# Designing an antibody Fv against a DUF2188 domain-containing protein

The target is a DUF2188 domain-containing protein from an Acidimicrobiaceae bacterium.

Target sequence: MTNTAAEASADARPDEIFHVQATPGDGWWGITVDELDTVFAQTRRFEDVEAEARSAIAFWFDVDESRVGGIVVTAAEVAAS

Starting Fv, numbered sequentially along VH and VL: VH: QVQLVQSGAEVKKPGSSVKVSCKASGGTFSSSTISWVRQAPGQGLEWMGWISITTGKPNYAQKFQGRVIITADESSNTAYMELNSLKSEDTAVYYCAKLVKKIKIKGKKVASNLLIIWGQGTMVTVSS VL: DIVLTQTPLSLPVSLGDQASISCRSSQSLFPEILSQLLHWYLQKPGQSPKLLIYKVSDRFSGVPDRFSGSGSGTDFTLKISRVEAEDLGVYFCSQDVNYRGTTFGAGTKLELK

Structure prediction before any mutation:
Amino acid sequence: MTNTAAEASADARPDEIFHVQATPGDGWWGITVDELDTVFAQTRRFEDVEAEARSAIAFWFDVDESRVGGIVVTAAEVAAS
Amino acid sequence: QVQLVQSGAEVKKPGSSVKVSCKASGGTFSSSTISWVRQAPGQGLEWMGWISITTGKPNYAQKFQGRVIITADESSNTAYMELNSLKSEDTAVYYCAKLVKKIKIKGKKVASNLLIIWGQGTMVTVSS
Amino acid sequence: DIVLTQTPLSLPVSLGDQASISCRSSQSLFPEILSQLLHWYLQKPGQSPKLLIYKVSDRFSGVPDRFSGSGSGTDFTLKISRVEAEDLGVYFCSQDVNYRGTTFGAGTKLELK
């Protein structure tokens, strides 16, 4: 008997490094967090993406924003349609 | 059953401040987020902000940024909303409500601002 | 900024009527699943608002099945199949604005003719 069955998804910790994808569309920058497929945000300006992601992650974990780890922002190509 | 009990009605002069309390009864604010919503007489609902009881950190609607201070005392299970520099248009019923931070949609939890439990409301009248 | 437009603002009915209330959002949310954070509250005369429908179509505990919600994208509808006296009051839709807050429609007053 082994306990190596796929571990239930361990929740990410607030202090880890988060990789944030910023996708433009419809006048917004859509924000997704690779480590937290449950966290979504959006903002008008790209320069606000990191701060908005930090706030959304803090909300999700119910912690102060200072407890949120580093954020690495990647901009996706413009989704022209 | 958790209930939110608010402080009593207040009559205030323009330029003054009001502080409304909201206490959990029959339960606890543990892991709770409390939202504040107001309703002017005969008008609709207007969201003002929320506070995490755990962190004590608020988030404010842009309209109220700079005039509203939302705080919490976890040890007494009480949230507070203070509105400064009162004007006659601030005459309203002020509600607190318990926010559900996480709800399930199609098997996935997502962040939410769903308001499931509302206080009884506090009438604040601003008159000269 | 998301604006919710409710129509009609006043809905006179007779008891037993079917009633339909519309809520339209000024824009959809990304990803689309977030647009489903659309809720309905009922405020009966002299009372606090109470949750009626959440996530577009889910009835809250104790809500009769004559209430139904539907919609997607930017267009949402609340229907009452047979209006009863206890259903009178003001109906508000709300949509979560991201994680940061919520916005409300202006309300629809369901009242007797």

All structures and binding changes here are predicted, not measured.

## Mutant 1

Q: VL Leu29 grazes the target's Gln42. What does methionine in its place do?

A: Predicted affinity rises, making this the incumbent. Met29 brushes the target's Asp26, Trp28 and Gln42, though VL Pro31 leaves target Phe40. The longer, flexible side chain may fit this edge better.

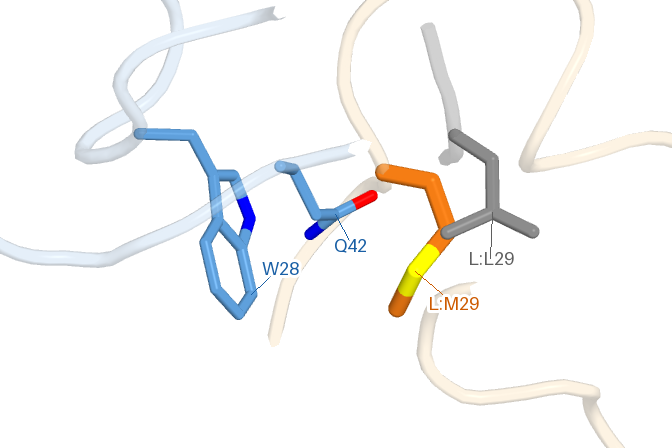
Methionine in place of VL Leu29 near target Trp28 and Gln42, with the old side chain gray, the new orange and the target blue. These views use one predicted model apiece and draw its polar contacts as dashes; the description keeps to bonds found in a majority of the models.

## Mutant 2

Q: VL Leu34 rests against the target's Phe40, Ala41 and Gln42. What follows from serine there, plus arginine in place of the lightly touching VL Met29?

A: The mutant is predicted to bind far worse, with no reliable pose. Lost hydrophobic packing or the added charge could be responsible.

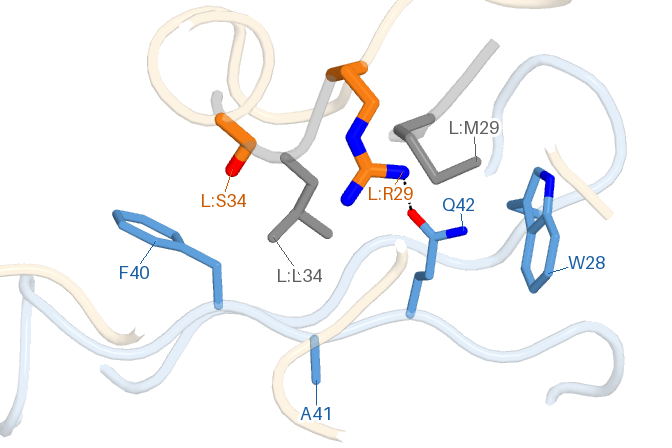
Arginine at VL 29 and serine at VL 34, with target Trp28, Phe40, Ala41 and Gln42.

## Mutant 3

Q: VH Ser112 just reaches the target's Phe59. How does asparagine in its place fare?

A: It is computed to be unfavorable. Asn112 hydrogen-bonds to target Thr38 and meets Trp60, but the pose shifts, parting VH Ala111 from target Phe59 and VL Asn98 from target Gln42. The new contacts apparently do not repay those losses.

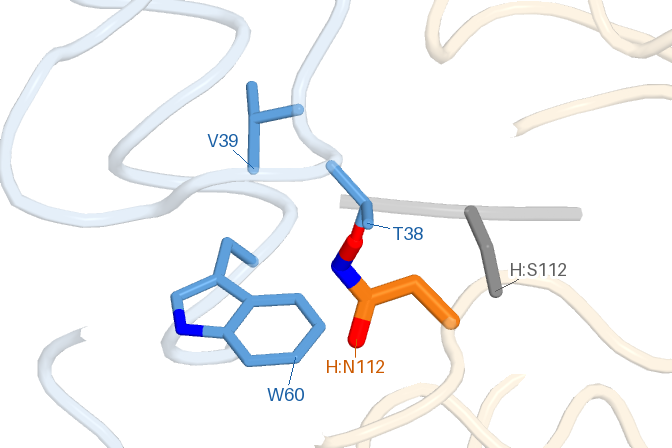
Asparagine in place of VH Ser112 near target Thr38, Val39 and Trp60, with the old binder laid onto the new pose.

## Mutant 4

Q: VL Phe30 lies against the target's Thr23, Gly25, Trp28 and Gly30. What happens with alanine in its place?

A: Predicted affinity falls sharply, and no dependable pose emerges. The target's glycines probably leave a flat surface that a ring can cover and a methyl group cannot.

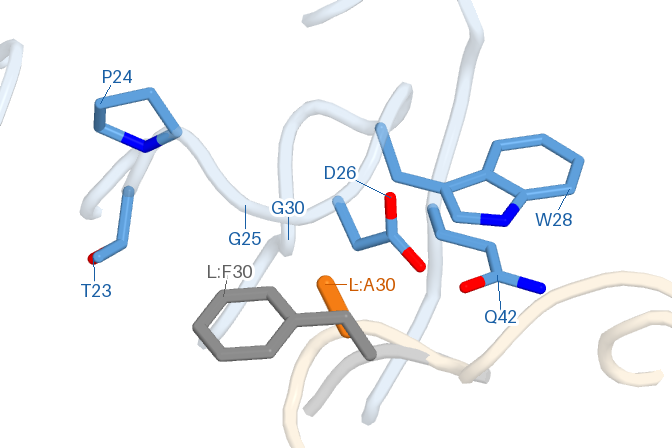
Alanine in place of VL Phe30, with target Thr23 to Asp26, Trp28, Gly30 and Gln42.

## Mutant 5

Q: Take arginine in place of VH Ile53, glutamate in place of VH Lys109 and leucine in place of VL Met29. Ile53 has no stable contact, Lys109 leans on target Trp60, and Met29 skims target Asp26, Trp28 and Gln42. What results?

A: This mutant is predicted to bind worse. Arg53 makes no lasting contact, Glu109 meets target Thr38 and Trp60, and Leu29 meets only Gln42. Undoing the first replacement plausibly contributes, as might adding negative charge near an acidic target.

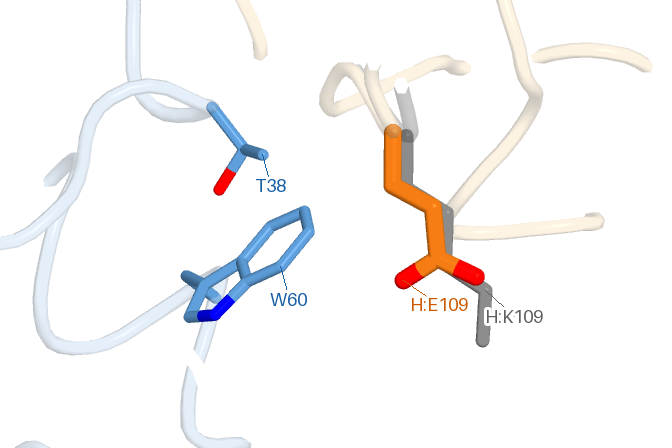
Glutamate in place of VH Lys109, with target Thr38 and Trp60.

## Mutant 6

Q: VH Ser112 grazes target Phe59, while VL Leu37 has no stable contact. What about threonine in place of Ser112 and phenylalanine in place of Leu37?

A: The pair is computed to be favorable and joins Met29 in the new incumbent. Neither residue adds a contact, but VL Phe30 gains a backbone hydrogen bond to target Gln42. Either replacement might help indirectly, by shaping the loops.

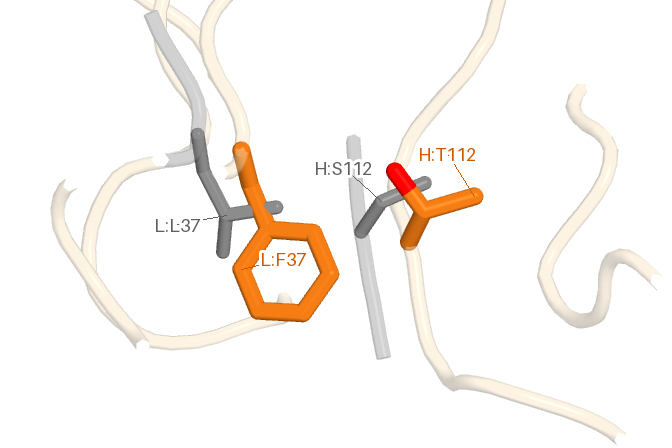
Threonine at VH 112 and phenylalanine at VL 37, with no target residue close enough to draw.

## Mutant 7

Q: VH Val100 has no consistent contact with the target. Does glutamate in its place matter?

A: Predicted affinity is essentially unchanged, so the incumbent stays. Glu100 also stays clear of the target, which may explain the tolerance. A new hydrogen bond from VL Tyr99 to the backbone of target Glu52 brings no evident gain.

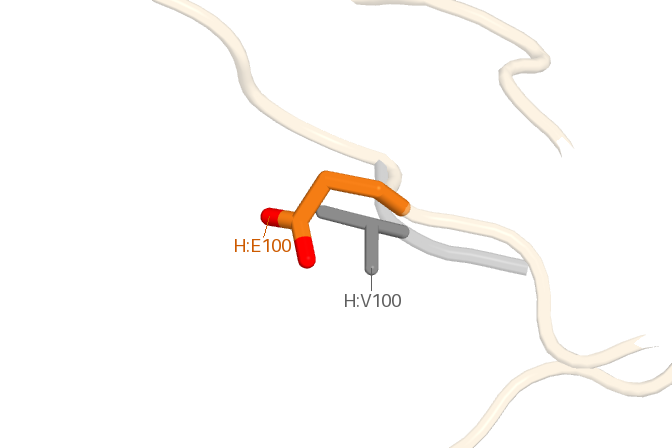
Glutamate in place of VH Val100, with no target residue close enough to draw.

## Mutant 8

Q: Consider valine in place of VH Leu114, glutamate in place of VL Ile33 and lysine in place of VL Gln36. Only Ile33 steadily touches the target, at Phe40. What is the effect?

A: The mutant is predicted to bind better, and all three replacements enter the incumbent. Glu33 still lies against target Phe40, presumably through its methylene groups, while Val114 and Lys36 make no stable contact. VL Pro31 returns to Phe40, and VL Gln27 loses a hydrogen bond to target Arg44. These contacts do not show which replacement helps.

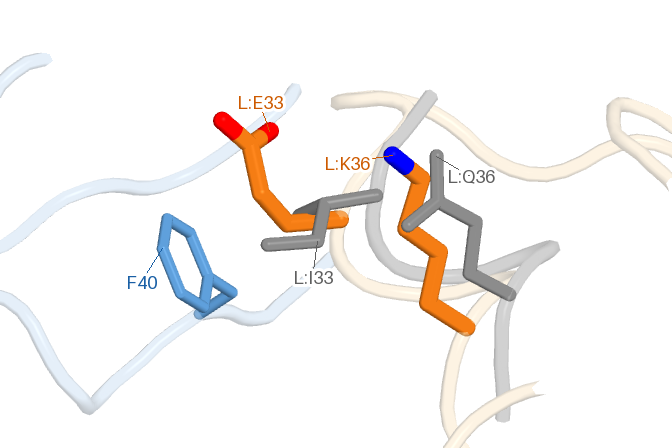
Glutamate at VL 33 and lysine at VL 36, with target Phe40.

## Mutant 9

Q: VL Glu33 touches target Phe40, and VL Asn98 hydrogen-bonds to target Glu52 and the Gln42 backbone. What do aspartate in place of Glu33 and glycine in place of Asn98 do?

A: Predicted affinity drops steeply. The pose moves, and neither new residue keeps a stable contact. Aspartate may be too short to reach Phe40, and glycine has no side chain for hydrogen bonding.

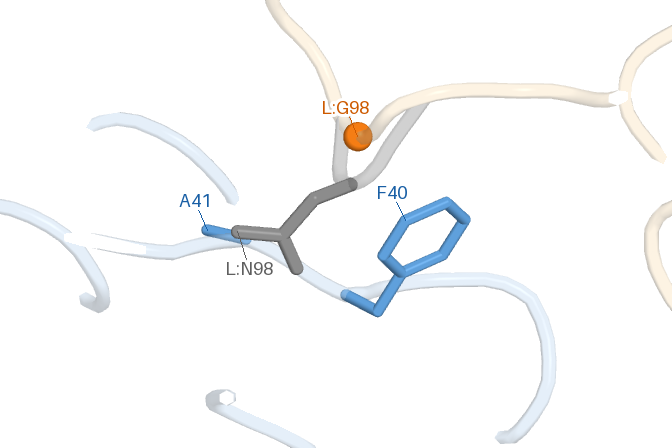
Glycine in place of VL Asn98 near target Phe40 and Ala41, with the old binder laid onto the new pose.

## Mutant 10

Q: VL Phe30 covers target Thr23 to Gly25, Trp28 and Gly30, with a backbone bond to Gln42. VL Tyr99 sits on target Ala56 and Phe59. How does the Fv fare with leucine in place of Phe30 and phenylalanine in place of Tyr99?

A: It is predicted to bind much worse, and its pose is uncertain. Given mutant 4, losing the ring at VL 30 is the likelier cause, though the missing tyrosine hydroxyl may also count.

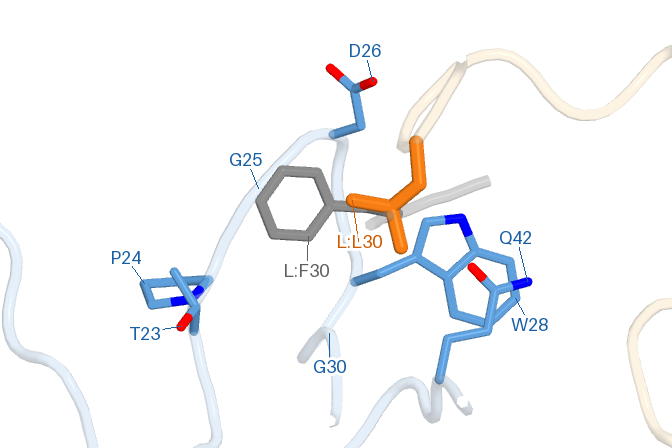
Leucine in place of VL Phe30, laid onto the earlier pose, with target Thr23 to Asp26, Trp28, Gly30 and Gln42.

## Mutant 11

Q: VH Ala111 nestles against target Thr38 and Trp60, whereas VL Val56 and VL Asp58 have no stable contacts. What if serine, glycine and glutamate take their respective places?

A: The combination is computed to be strongly unfavorable. Ser111 keeps target Trp60 but loses Thr38, and VL Gln27 leaves target Trp28. Serine is the natural suspect, since the other two new residues remain out of contact, but they could act indirectly.

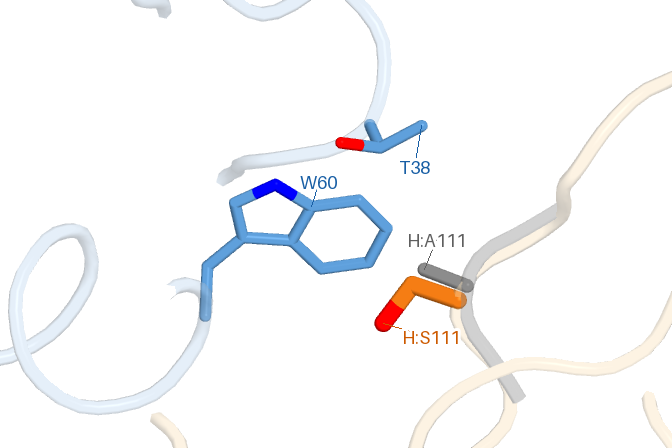
Serine in place of VH Ala111, with target Thr38 and Trp60.

## Mutant 12

Q: VH Lys101 rests on target Phe59, bonds to its backbone and forms a salt bridge with Asp62. VL Leu34 contacts target Phe40 to Gln42, and VL Arg100 pairs with target Glu52. What comes of isoleucine in place of Lys101, phenylalanine in place of Leu34 and glycine in place of Arg100?

A: Predicted affinity falls a long way, leaving no trustworthy pose. Removing two salt bridges is a likely cause, and the larger ring at VL 34 may crowd the interface.

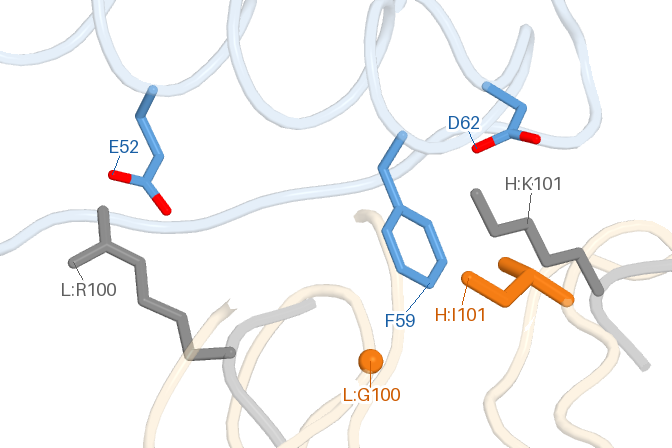
Isoleucine at VH 101 and glycine at VL 100, laid onto the earlier pose, with target Glu52, Phe59 and Asp62.

## Mutant 13

Q: What does serine in place of VH Ala111, which touches target Thr38 and Trp60, do alone?

A: The mutant is predicted to bind far worse, so this replacement could account for mutant 11. Ser111 retains only Trp60. VH Lys101 loses its salt bridge to target Asp62, and VH Lys102 its bond to the target's Trp60 backbone. A hydroxyl seems ill suited to this snug, largely nonpolar spot.

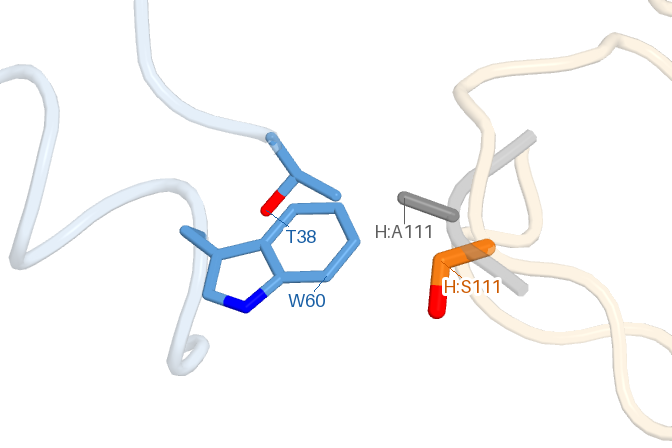
Serine in place of VH Ala111 near target Thr38 and Trp60, with the old binder laid onto the new pose.

## Mutant 14

Q: VL Glu33 lies on target Phe40, and VL Arg100 forms a salt bridge with target Glu52. What about aspartate in place of Glu33 with glycine in place of Arg100?

A: Together they are computed to be highly unfavorable. Asp33 loses Phe40, Gly100 merely grazes target Phe59, and the shifted pose pulls VL Phe30 off target Thr23 and Pro24. The lost salt bridge probably matters, but neither replacement is tested alone.

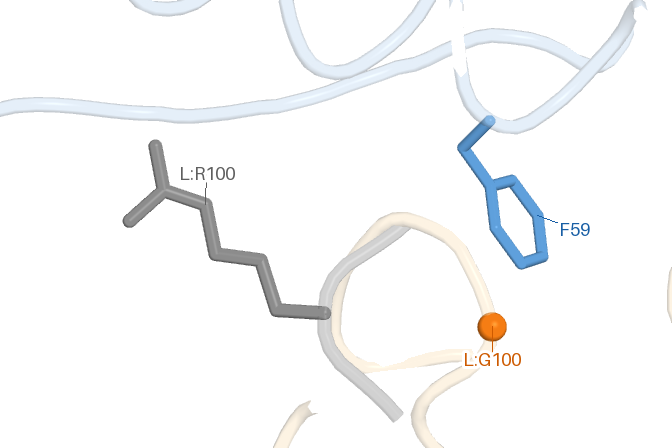
Glycine in place of VL Arg100 near target Phe59, with the old binder laid onto the new pose.

## Mutant 15

Q: VH Phe29 has no stable contact, VH Leu99 touches target Phe59, and VH Ala111 touches target Thr38 and Trp60. What follows from serine in place of both Phe29 and Ala111, with glutamine in place of Leu99?

A: Predicted affinity falls markedly. Ser29 stays out of contact, Gln99 only brushes target Phe59, and Ser111 moves onto that ring. Serine at VH 111 is costly by itself, so the other replacements cannot be judged.

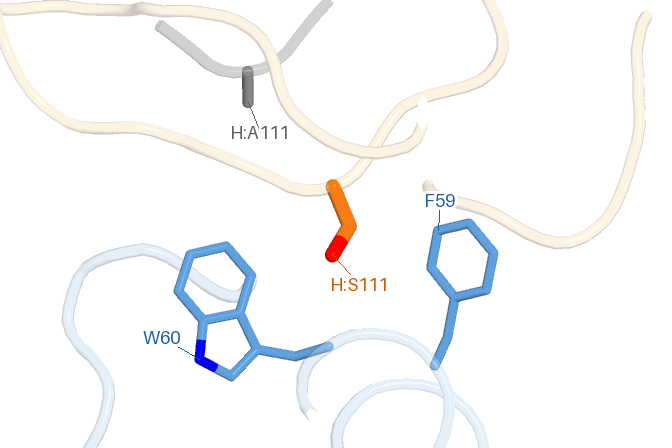
Serine in place of VH Ala111 near target Phe59 and Trp60, with the old binder laid onto the new pose.

## The final design

Mutant 8 is the best overall, predicted to bind far better than the start, with a confidently modelled interface. It carries VH Thr112 and Val114, and VL Met29, Glu33, Lys36 and Phe37.

Final sequence: VH: QVQLVQSGAEVKKPGSSVKVSCKASGGTFSSSTISWVRQAPGQGLEWMGWISITTGKPNYAQKFQGRVIITADESSNTAYMELNSLKSEDTAVYYCAKLVKKIKIKGKKVATNVLIIWGQGTMVTVSS VL: DIVLTQTPLSLPVSLGDQASISCRSSQSMFPEELSKFLHWYLQKPGQSPKLLIYKVSDRFSGVPDRFSGSGSGTDFTLKISRVEAEDLGVYFCSQDVNYRGTTFGAGTKLELK

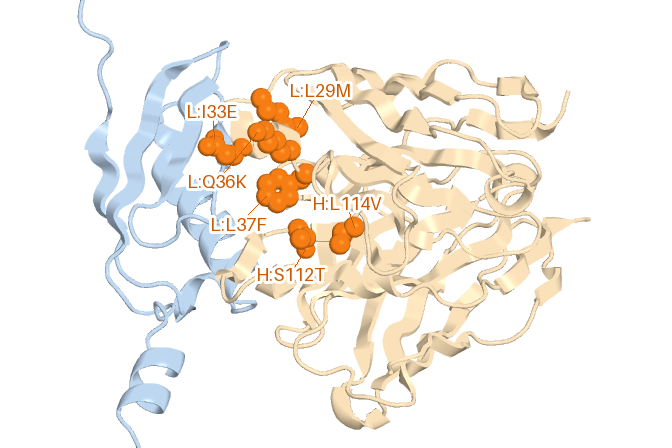
The final complex, with the target pale blue, the binder pale orange and side chains that differ from the start as orange spheres.

## What this target wants

The predictions favor nonpolar cover for the target's exposed strands. The aromatic ring of VL Phe30 lies over target Thr23 to Gly25, Trp28 and Gly30, with methionine preferred to leucine at VL 29. VL Pro31, Glu33 and Leu34 surround target Phe40. On the target's helix, VH Trp50, VH Leu99 and VL Tyr99 meet Phe59, while the small, nonpolar VH Ala111 fits against Trp60.

The favored designs also keep polar partners for the target's acids: VH Lys101, Ser52 and Thr54 for Asp62, VH Lys108 for Asp37, and VL Arg100 and Asn98 for Glu52. These residues are either left untested or replaced only in combination, so their individual worth is less certain.

The predictions most clearly disfavor alanine at VL 30 and serine at VH 111, and to a lesser degree asparagine at VH 112. Combinations that shorten VL Glu33 or remove the salt bridges to target Glu52 and Asp62 are also best avoided. The computed gains come from positions at the rim of the interface or behind it, with the central residues left intact.